The target is ribosomal silencing factor RsfS from Bacteroidales.

Target sequence: MDIAKKELETIAMAMLDKRAKNVISLDLRKIGTAIADYFVICNADSTTNVAAICDNIEKEMEEKCGRSVVRMQGKENAFWVIMDYADIVIHIFQTQYREFYRLEDLWADAVKTDYKDDEPDGE

Starting nanobody binder, numbered sequentially along the chain: QLQLVESGGGLVQAGGSMRLSCAASGSISGAIMGWHRQAPGKQRELVAAIQGDRTFYDDSVKGRFTISRDNTKNTVYLQMNSLKVEDTAVYYCARVRLRDYRLDEYWGQGTQVTVSS

In silico complex, binder last:
């Protein structure tokens, strides 16, 4: 398994486990000015849930991938939390902040993957 | 190092009006400027935001509150009309900007708004 794919899936599942909405990743590797390889982005309607998502990602990344966050910003107020893992940068928004800032529109050329708690036919 | 100083809060009767100001010690150009509020025992919530000519208002204040900015004074305003007791809170100004994929976030110390019935 691709190590990046495992890590992105770990992050996405940790988000979904805490009922994060609109979970996506952006592959930035072909964009020459990007300073990270990937973004992972989600939102939640309350700042309490944003903080809970952040805590769960930190736990799951340590347990399943052996990685600790390099820098975390914004958790005190939890309207926009950035979890910097160097090659992967995670953005967790309170819903209204995501709608206003529109971060993913700035990288429309990135390869986007949507993550859903999807249960198609018999799975 | 950037400082944000809120002013204009105080006591006001329900149905009244109040204007809050947020003076920044540096440029607010290119940033999202926002007003948030925190009532006792509640989570801080976004009330209004402005970036350039784009604005956002929480549904609870839409039509009553107006955010505006004066870039020559590096100041953001919140005009609050038709005030309700439920608007009672500490109001915080915030400056939020993404720089080099890092969050550049500053908050003021807050100004109390008390709406009496």
């Amino acid at each position: 398994m691709d190590i990046a794919k495992k890590e992105l899936e770990t992050i996405a599942m940790a988000m979904l486990d805490k009922r994060a909405k609109n979970v996506i990743s952006l592959d930035l590797r072909k964009i020459g000015t990007a300073i990270a390889d990937y973004f992972v982005i989600c939102n939640a309607d309350s700042t309490t849930n944003v903080a809970a998502i952040c805590d769960n990602i930190e736990k799951e990344m340590e347990e399943k991938c052996g990685r600790s966050v390099v820098r975390m910003q914004g958790k005190e107020n939890a309207f926009w939390v950035i979890m910097d893992y160097a090659d992967i940068v995670i953005h967790i928004f309170q819903t209204q902040y995501r709608e206003f800032y529109r971060l993913e529109d700035l990288w429309a050329d990135a390869v986007k993957t949507d993550y859903k708690d999807d249960e198609p036919d018999g799975e | 190092q950037l400082q944000l100083v809120e002013s204009g809060g105080g006591l006001v009767q329900a149905g009244g009006s109040m204007r809050l100001s947020c003076a920044a010690s540096g440029s607010i150009s290119g940033a999202i400027m926002g007003w948030h509020r925190q009532a006792p025992g509640k989570q801080r919530e976004l009330v209004a935001a402005i970036q350039g000519d784009r604005t956002f208002y929480d549904d609870s204040v839409k039509g009553r509150f107006t955010i505006s900015r004066d870039n020559t004074k590096n100041t953001v305003y919140l005009q609050m009309n038709s005030l309700k007791v439920e608007d009672t809170a500490v109001y915080y100004c915030a400056r939020v900007r993404l720089r080099d994929y890092r969050l550049d976030e500053y908050w003021g110390q807050g100004t109390q708004v008390t709406v009496s019935s």

Every structure and every effect on binding described here comes from computation, not from measurement.

Problem: The first candidate makes the CDR2 substitutions Ala49Tyr/Asp58Asn in the parent, meaning the best design so far. Ala49 rests against target Phe100, and Asp58 grazes target Gln96. True or false: candidate and parent are predicted to bind about equally?

Solution: False; predicted binding is worse, and the parent stays. No reliable pose emerges. Tyrosine may crowd target Phe100, but the two substitutions cannot be judged separately.

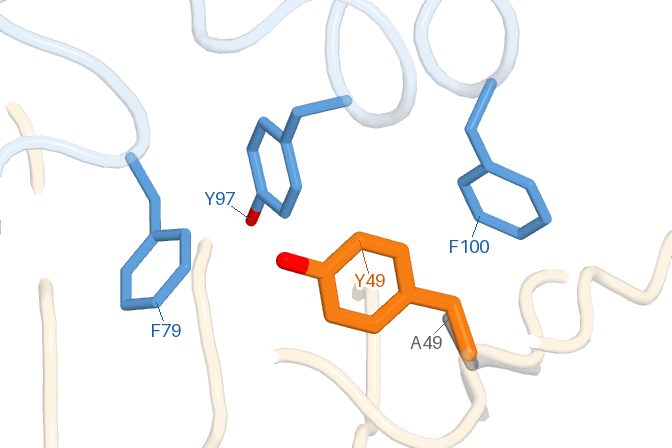
Ala49Tyr, with the old side chain in gray, the new in orange, and target Phe79, Tyr97 and Phe100 in blue. The close-ups each come from a single predicted structure, whose polar contacts are dashed; some don't hold up in repeat predictions, and the text doesn't count them.

Problem: In CDR3, binder Tyr101 lies against target Ile35 and Phe39. What does Tyr101Val do to predicted binding?

Solution: It improves it, and this candidate becomes the parent. Valine touches target Ile35 and Val89, suggesting that a compact side chain fits this hydrophobic patch more comfortably than a large ring.

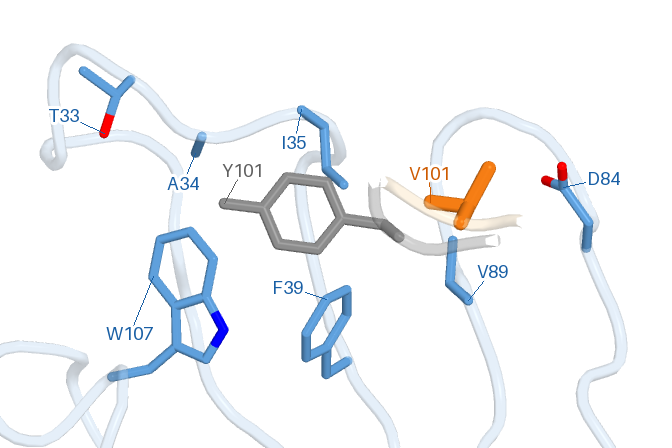
Tyr101Val near target Ile35, Phe39 and Val89.

Problem: Binder Leu103 in CDR3 contacts target Gln73, Trp80 and Ile82, and its backbone hydrogen-bonds to that glutamine. Is modelled binding tighter or looser after Leu103Tyr?

Solution: Much looser, so leucine stays. The candidate cannot be placed with confidence. A long, rigid ring probably cannot occupy the space that leucine fills against these target strands.

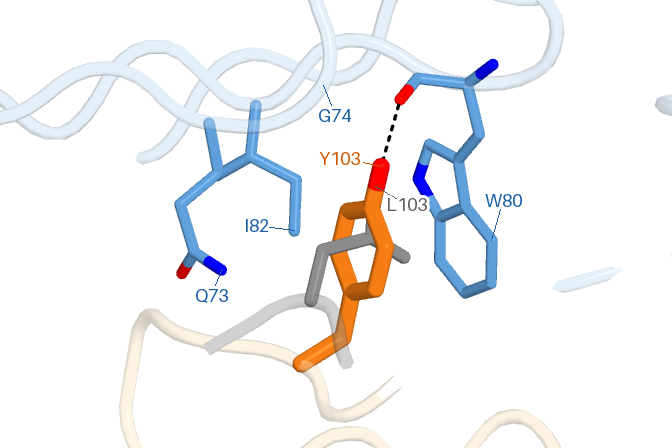
Leu103Tyr beside target Gln73, Trp80 and Ile82.

Problem: Glu105Gly removes a CDR3 side chain that only brushes target Gly74 and Asn77. The claim is that predicted binding stays about equal. True or false?

Solution: False; it is far worse, and the parent stands. There is no dependable pose, and glutamate's sparse contacts do not explain the loss. Glycine might leave the loop too flexible.

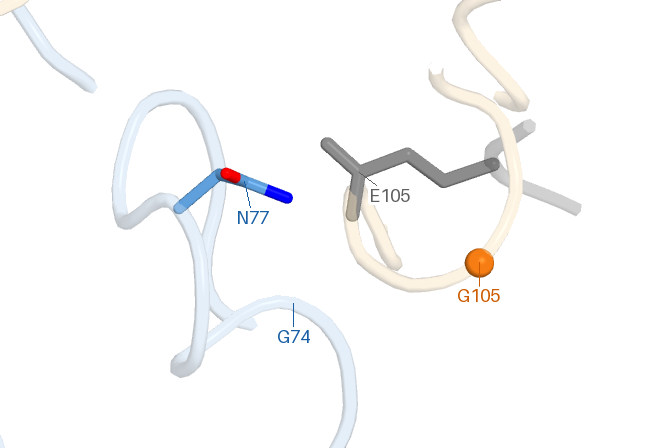
Glu105Gly laid onto the parent's pose, with target Gly74 and Asn77.

Problem: Binder Thr55 in CDR2 makes glancing contact with target Phe100. Briefly, how does Thr55Ile affect computed binding?

Solution: It has no real effect, and threonine is kept. Isoleucine also just skims the ring, so its extra hydrophobic surface presumably goes unused.

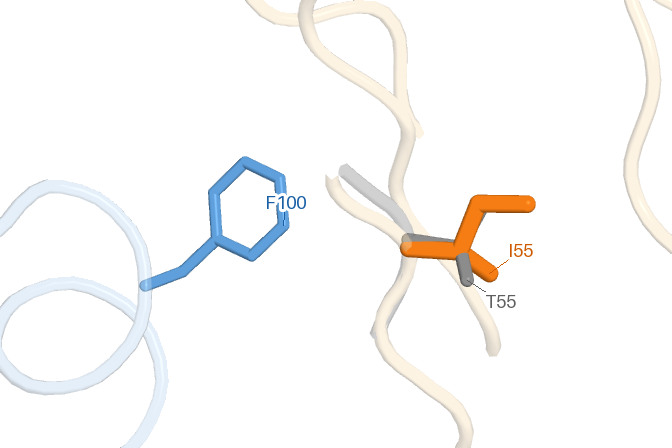
Thr55Ile with target Phe100.

Problem: Binder Val96 in CDR3 leans on target Trp80. Does the prediction give tighter or looser binding after Val96Leu?

Solution: Much tighter, making this the new parent. Leucine reaches both Trp80 and Tyr97 of the target, while binder Leu98 gains contact with target Tyr101. One more carbon seems to let the side chain bridge an aromatic residue on a strand and another on a helix.

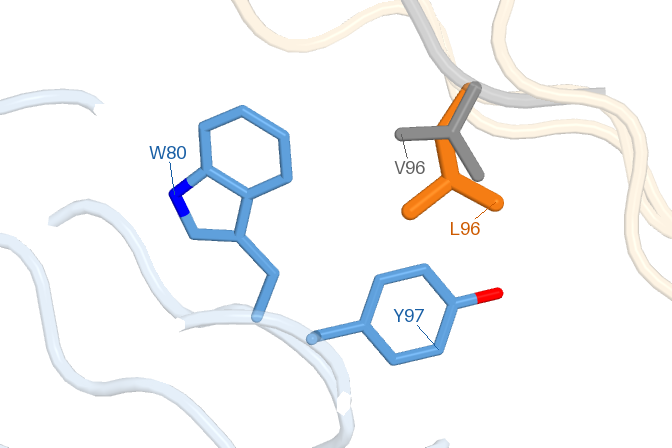
Val96Leu with target Trp80 and Tyr97.

Problem: Arg102Tyr/Leu103Asp changes two CDR3 neighbours. Binder Arg102 sits near the like charge of target Arg71, while binder Leu103 contacts target Trp80, Ile82 and Gln73, with a backbone hydrogen bond to the last. True or false: predicted binding roughly matches the parent's?

Solution: False; it is far worse, and neither substitution is kept. Tyrosine meets target Arg71 and hydrogen-bonds to target Asp84, but aspartate hardly reaches Gln73. The pose shifts: binder Gln43 and Arg97 gain contacts, but binder Leu96 and Leu98 leave target Trp80, and binder Gln51 leaves target Phe100. A charge on this hydrophobic surface is a plausible cause, though it is not tested alone.

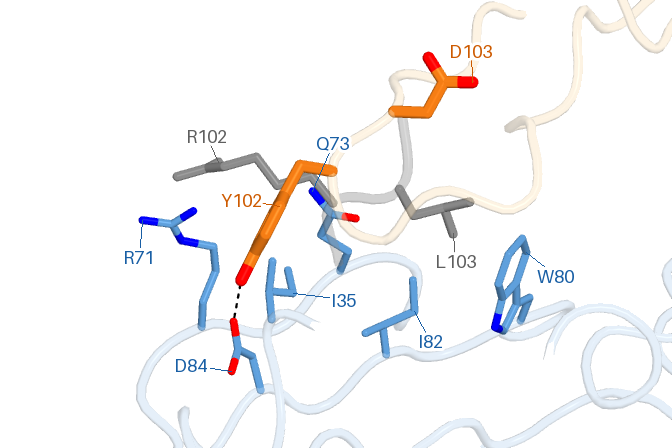
Arg102Tyr/Leu103Asp among target Arg71, Gln73, Trp80, Ile82 and Asp84.

Problem: Binder Gln51 in CDR2 sits against target Phe100. What is the predicted effect of Gln51Tyr on binding?

Solution: It improves it, and the substitution is carried forward. Tyrosine touches both Phe100 and Tyr101 of the target. Binder Arg54 also gains a hydrogen bond to the backbone of target Tyr101, and binder Val101 reaches target Phe39. Broader nonpolar contact with the helix's two rings probably helps.

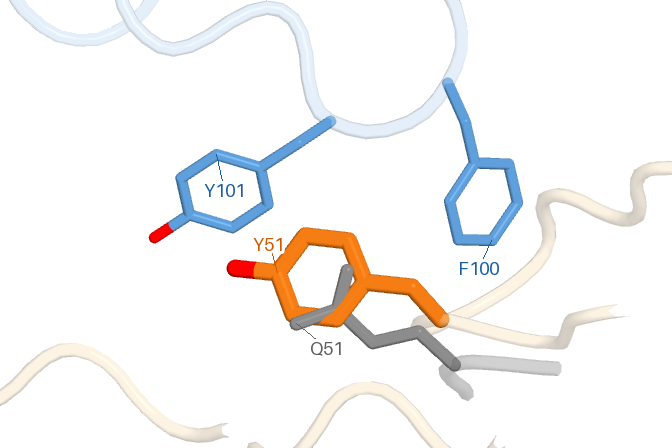
Gln51Tyr beside target Phe100 and Tyr101.

Problem: Binder Arg54 in CDR2 hydrogen-bonds to the backbone of target Phe100 and Tyr101, and lies against target Phe100 and the similarly charged Arg102. Is computed binding tighter or looser after Arg54Trp?

Solution: Far looser, so arginine remains. No trustworthy pose is found. Arginine's long reach and multiple hydrogen-bond donors likely matter more than the nearby repulsion.

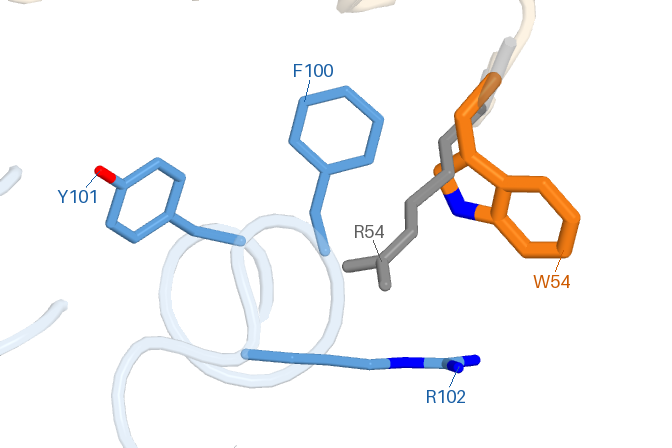
Arg54Trp laid onto the parent's pose, with target Phe100, Tyr101 and Arg102.

Problem: Arg102Gln neutralizes the CDR3 residue lying along target Arg71. Candidate and parent are expected to bind about equally: true or false?

Solution: True, and the parent is retained. Glutamine only grazes target Arg71 and Gln73, which suggests that the arginine's contact adds little overall.

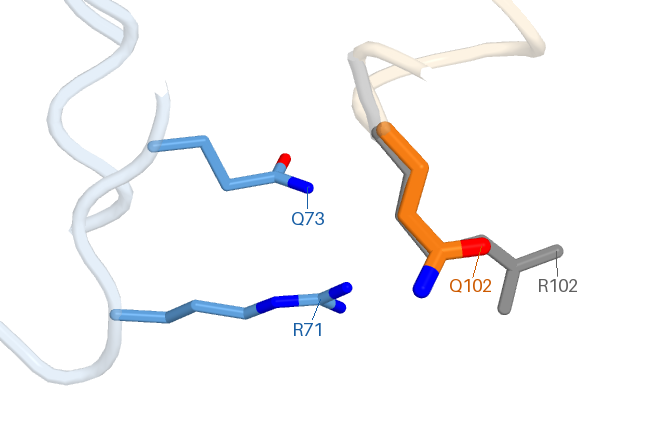
Arg102Gln near target Arg71 and Gln73.

Problem: Binder Phe56 in CDR2 touches target Gln96 and Phe100, and binder Val101 in CDR3 touches target Phe39 and Val89. How does Phe56Leu/Val101Asn affect modelled binding?

Solution: Hardly at all, so the parent stays. Both new residues keep the old partners, and asparagine adds contact with target Ile35, including a hydrogen bond to its backbone. Binder Leu46 gains target Gln96, but binder Arg54 loses its bond to target Tyr101, and binder Leu103 its packing against target Gln73. Gains and losses may cancel.

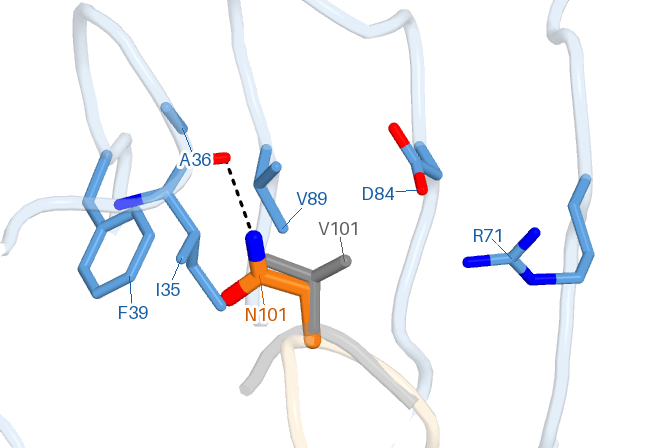
Val101Asn among target Ile35, Phe39 and Val89.

Problem: Binder Tyr51 in CDR2 contacts target Phe100 and Tyr101, while binder Leu98 in CDR3 contacts target Trp80 and His91. Is predicted binding tighter or looser after Tyr51Leu/Leu98Tyr?

Solution: Tighter, and both substitutions enter the parent. Leu51 keeps the same partners, and Tyr98 spreads across target Trp80, Ile82, His91, Tyr101 and Leu103. Binder Arg54 gives up its bond to target Tyr101, and binder Leu103 its packing with target Gln73. The new ring's wider coverage may outweigh those losses, although neither substitution can be credited alone.

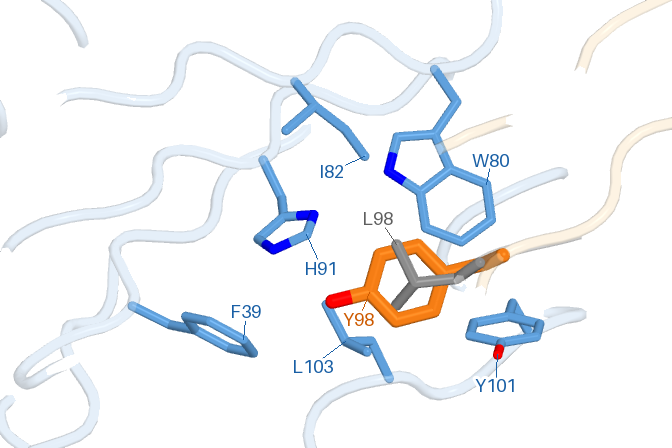
Leu98Tyr among target Trp80, Ile82, His91, Tyr101 and Leu103.

Problem: Phe56Leu now comes alone, replacing the CDR2 ring that meets target Gln96 and Phe100. True or false: computed binding is about equal to the parent's?

Solution: True, and phenylalanine is kept. Leucine loses Gln96 but holds Phe100, so an aromatic ring appears unnecessary here.

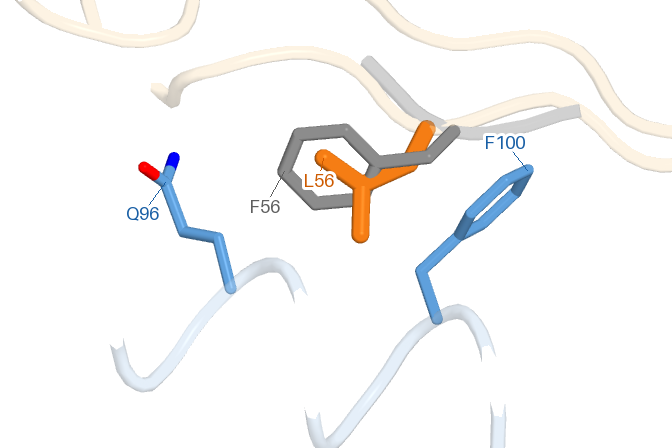
Phe56Leu with target Gln96 and Phe100.

Problem: Binder Arg102 in CDR3 rests against target Arg71, bringing two positive charges together. What does Arg102Glu do to predicted binding?

Solution: Essentially nothing, and the parent is unchanged. Glutamate keeps the contact and forms a salt bridge with Arg71. The attraction may only repay the cost of drawing charged groups away from water.

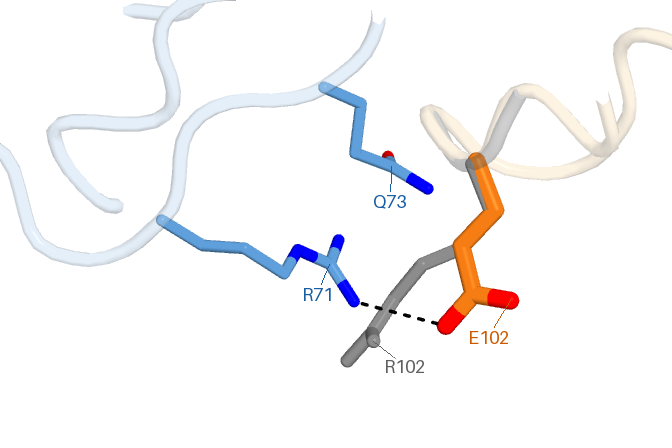
Arg102Glu near target Arg71 and Gln73.

Problem: Binder Leu96 in CDR3 spans target Trp80 and Tyr97. Is tighter or looser binding predicted after Leu96Trp?

Solution: Much looser, so leucine stays. Tryptophan touches target Phe79 and Tyr97 but loses Trp80. Binder Ile32 also parts from target Tyr97, and binder Val101 from target Ile35. The double ring is probably too bulky for a space that valine underfills and leucine fits.

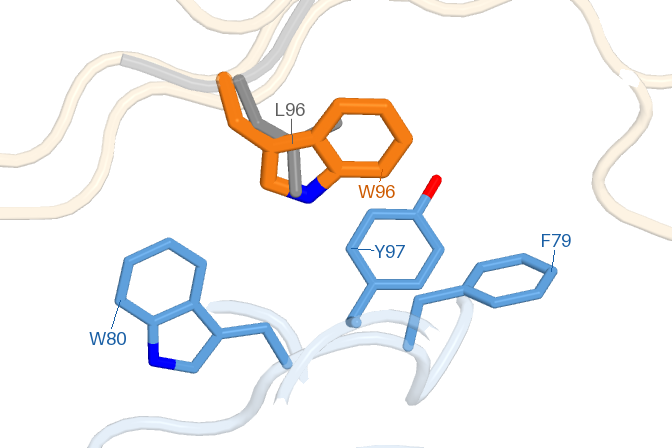
Leu96Trp beside target Phe79, Trp80 and Tyr97.

Problem: Arg54Ile/Arg102Leu replaces two binder arginines that each sit near a positive charge. Arg54 in CDR2 touches target Arg102 and Phe100, hydrogen-bonding to the latter's backbone, and binder Arg102 in CDR3 touches target Arg71. The claim is that modelled binding stays about equal. True or false?

Solution: False; it is far worse, and the parent stands. Leucine still meets Arg71, but isoleucine loses the hydrogen bond and scarcely reaches Phe100. Binder Tyr98 loses target Leu103, and binder Val101 loses target Phe39. Because binder position 102 tolerates other substitutions, position 54 is the likelier cause, though this pair cannot prove it.

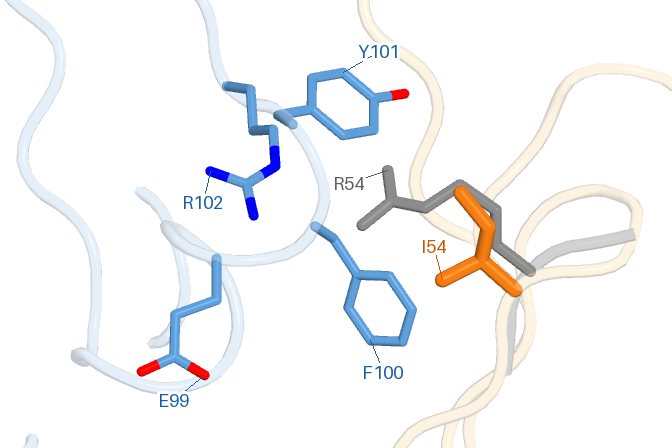
Arg54Ile near target Glu99, Phe100, Tyr101 and Arg102.

Problem: In the current parent, Asp58 of CDR2 hydrogen-bonds to target Gln96. Briefly, what does Asp58Ser mean for computed binding?

Solution: No appreciable change, and aspartate remains. Serine merely brushes Gln96. The lost bond seems to be worth little, perhaps because water can replace it.

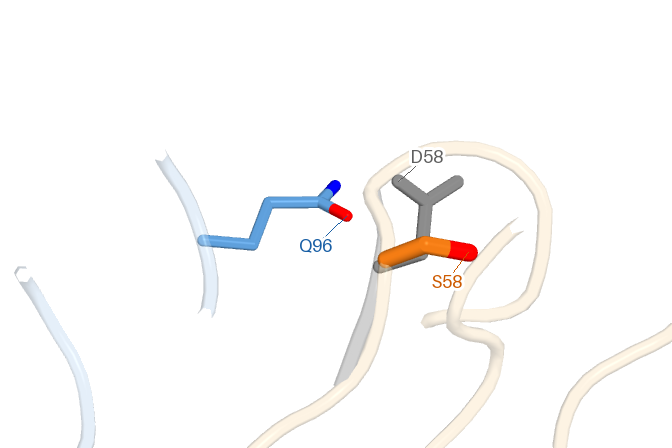
Asp58Ser with target Gln96.

Problem: Binder Glu105 in CDR3 now hydrogen-bonds to Asn77 in a target loop. Is modelled binding tighter or looser after Glu105Arg?

Solution: Far looser, so glutamate is kept. The candidate has no reliable pose. With glycine also faring badly, glutamate may supply both a hydrogen-bond acceptor and support for the shape of CDR3.

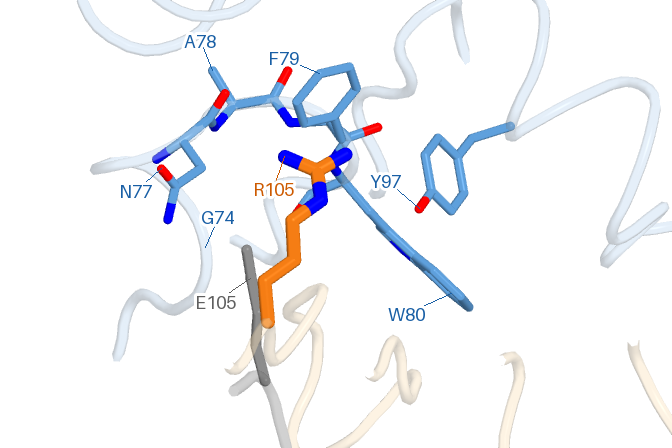
Glu105Arg laid onto the parent's pose, with target Gly74, Asn77, Phe79 and Trp80.

Problem: Phe56Thr puts a small polar residue where CDR2 meets target Gln96 and Phe100. True or false: candidate and parent are predicted to bind about equally?

Solution: True, and the parent stays. Threonine retains only Phe100, and binder Arg54 stops packing against target Arg102. Side-chain size appears to matter little at position 56.

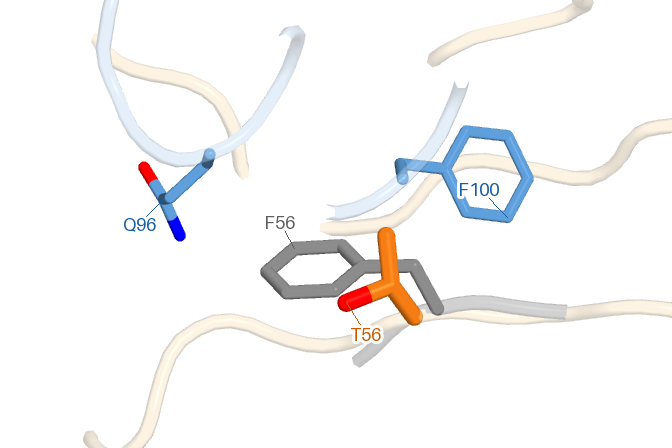
Phe56Thr beside target Gln96 and Phe100.

The best design overall carries Gln51Leu/Val96Leu/Leu98Tyr/Tyr101Val. It is predicted to bind far better than the start, and its interface is modelled with confidence.

Final sequence: QLQLVESGGGLVQAGGSMRLSCAASGSISGAIMGWHRQAPGKQRELVAAILGDRTFYDDSVKGRFTISRDNTKNTVYLQMNSLKVEDTAVYYCARLRYRDVRLDEYWGQGTQVTVSS

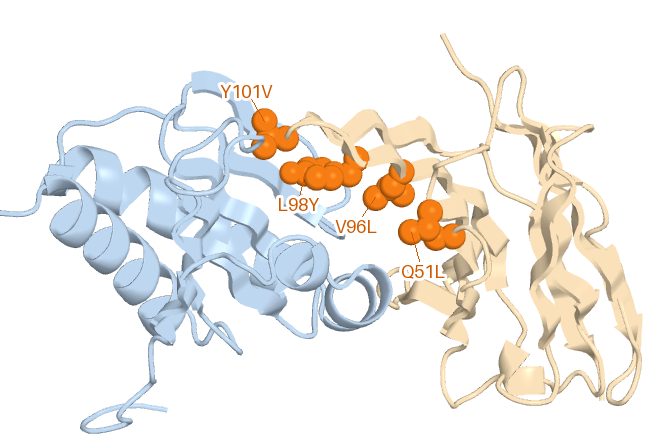
The final complex, with the target in pale blue, the binder in pale orange and the side chains that differ from the start as orange spheres.

Against RsfS, the predictions favor a binder that covers target Trp80 and Ile82 and the helical residues Tyr97, Phe100 and Tyr101 with well-fitted hydrophobic side chains. In the binder, that means leucine at 96 and 103, tyrosine at 98 together with leucine at 51, and a compact residue such as valine at 101. They also favor keeping two charged binder residues: Arg54, which hydrogen-bonds to the backbone of target Phe100, and Glu105, which hydrogen-bonds to target Asn77.

Binder positions 55, 56, 58 and 102 tolerate the single substitutions tried, and even a salt bridge from 102 brings no predicted gain. The predictions argue against tryptophan at 96, tyrosine at 103, and replacing Arg54 or Glu105. Tyrosine at 49 and aspartate at 103 also look unfavorable, although each appears only alongside another substitution.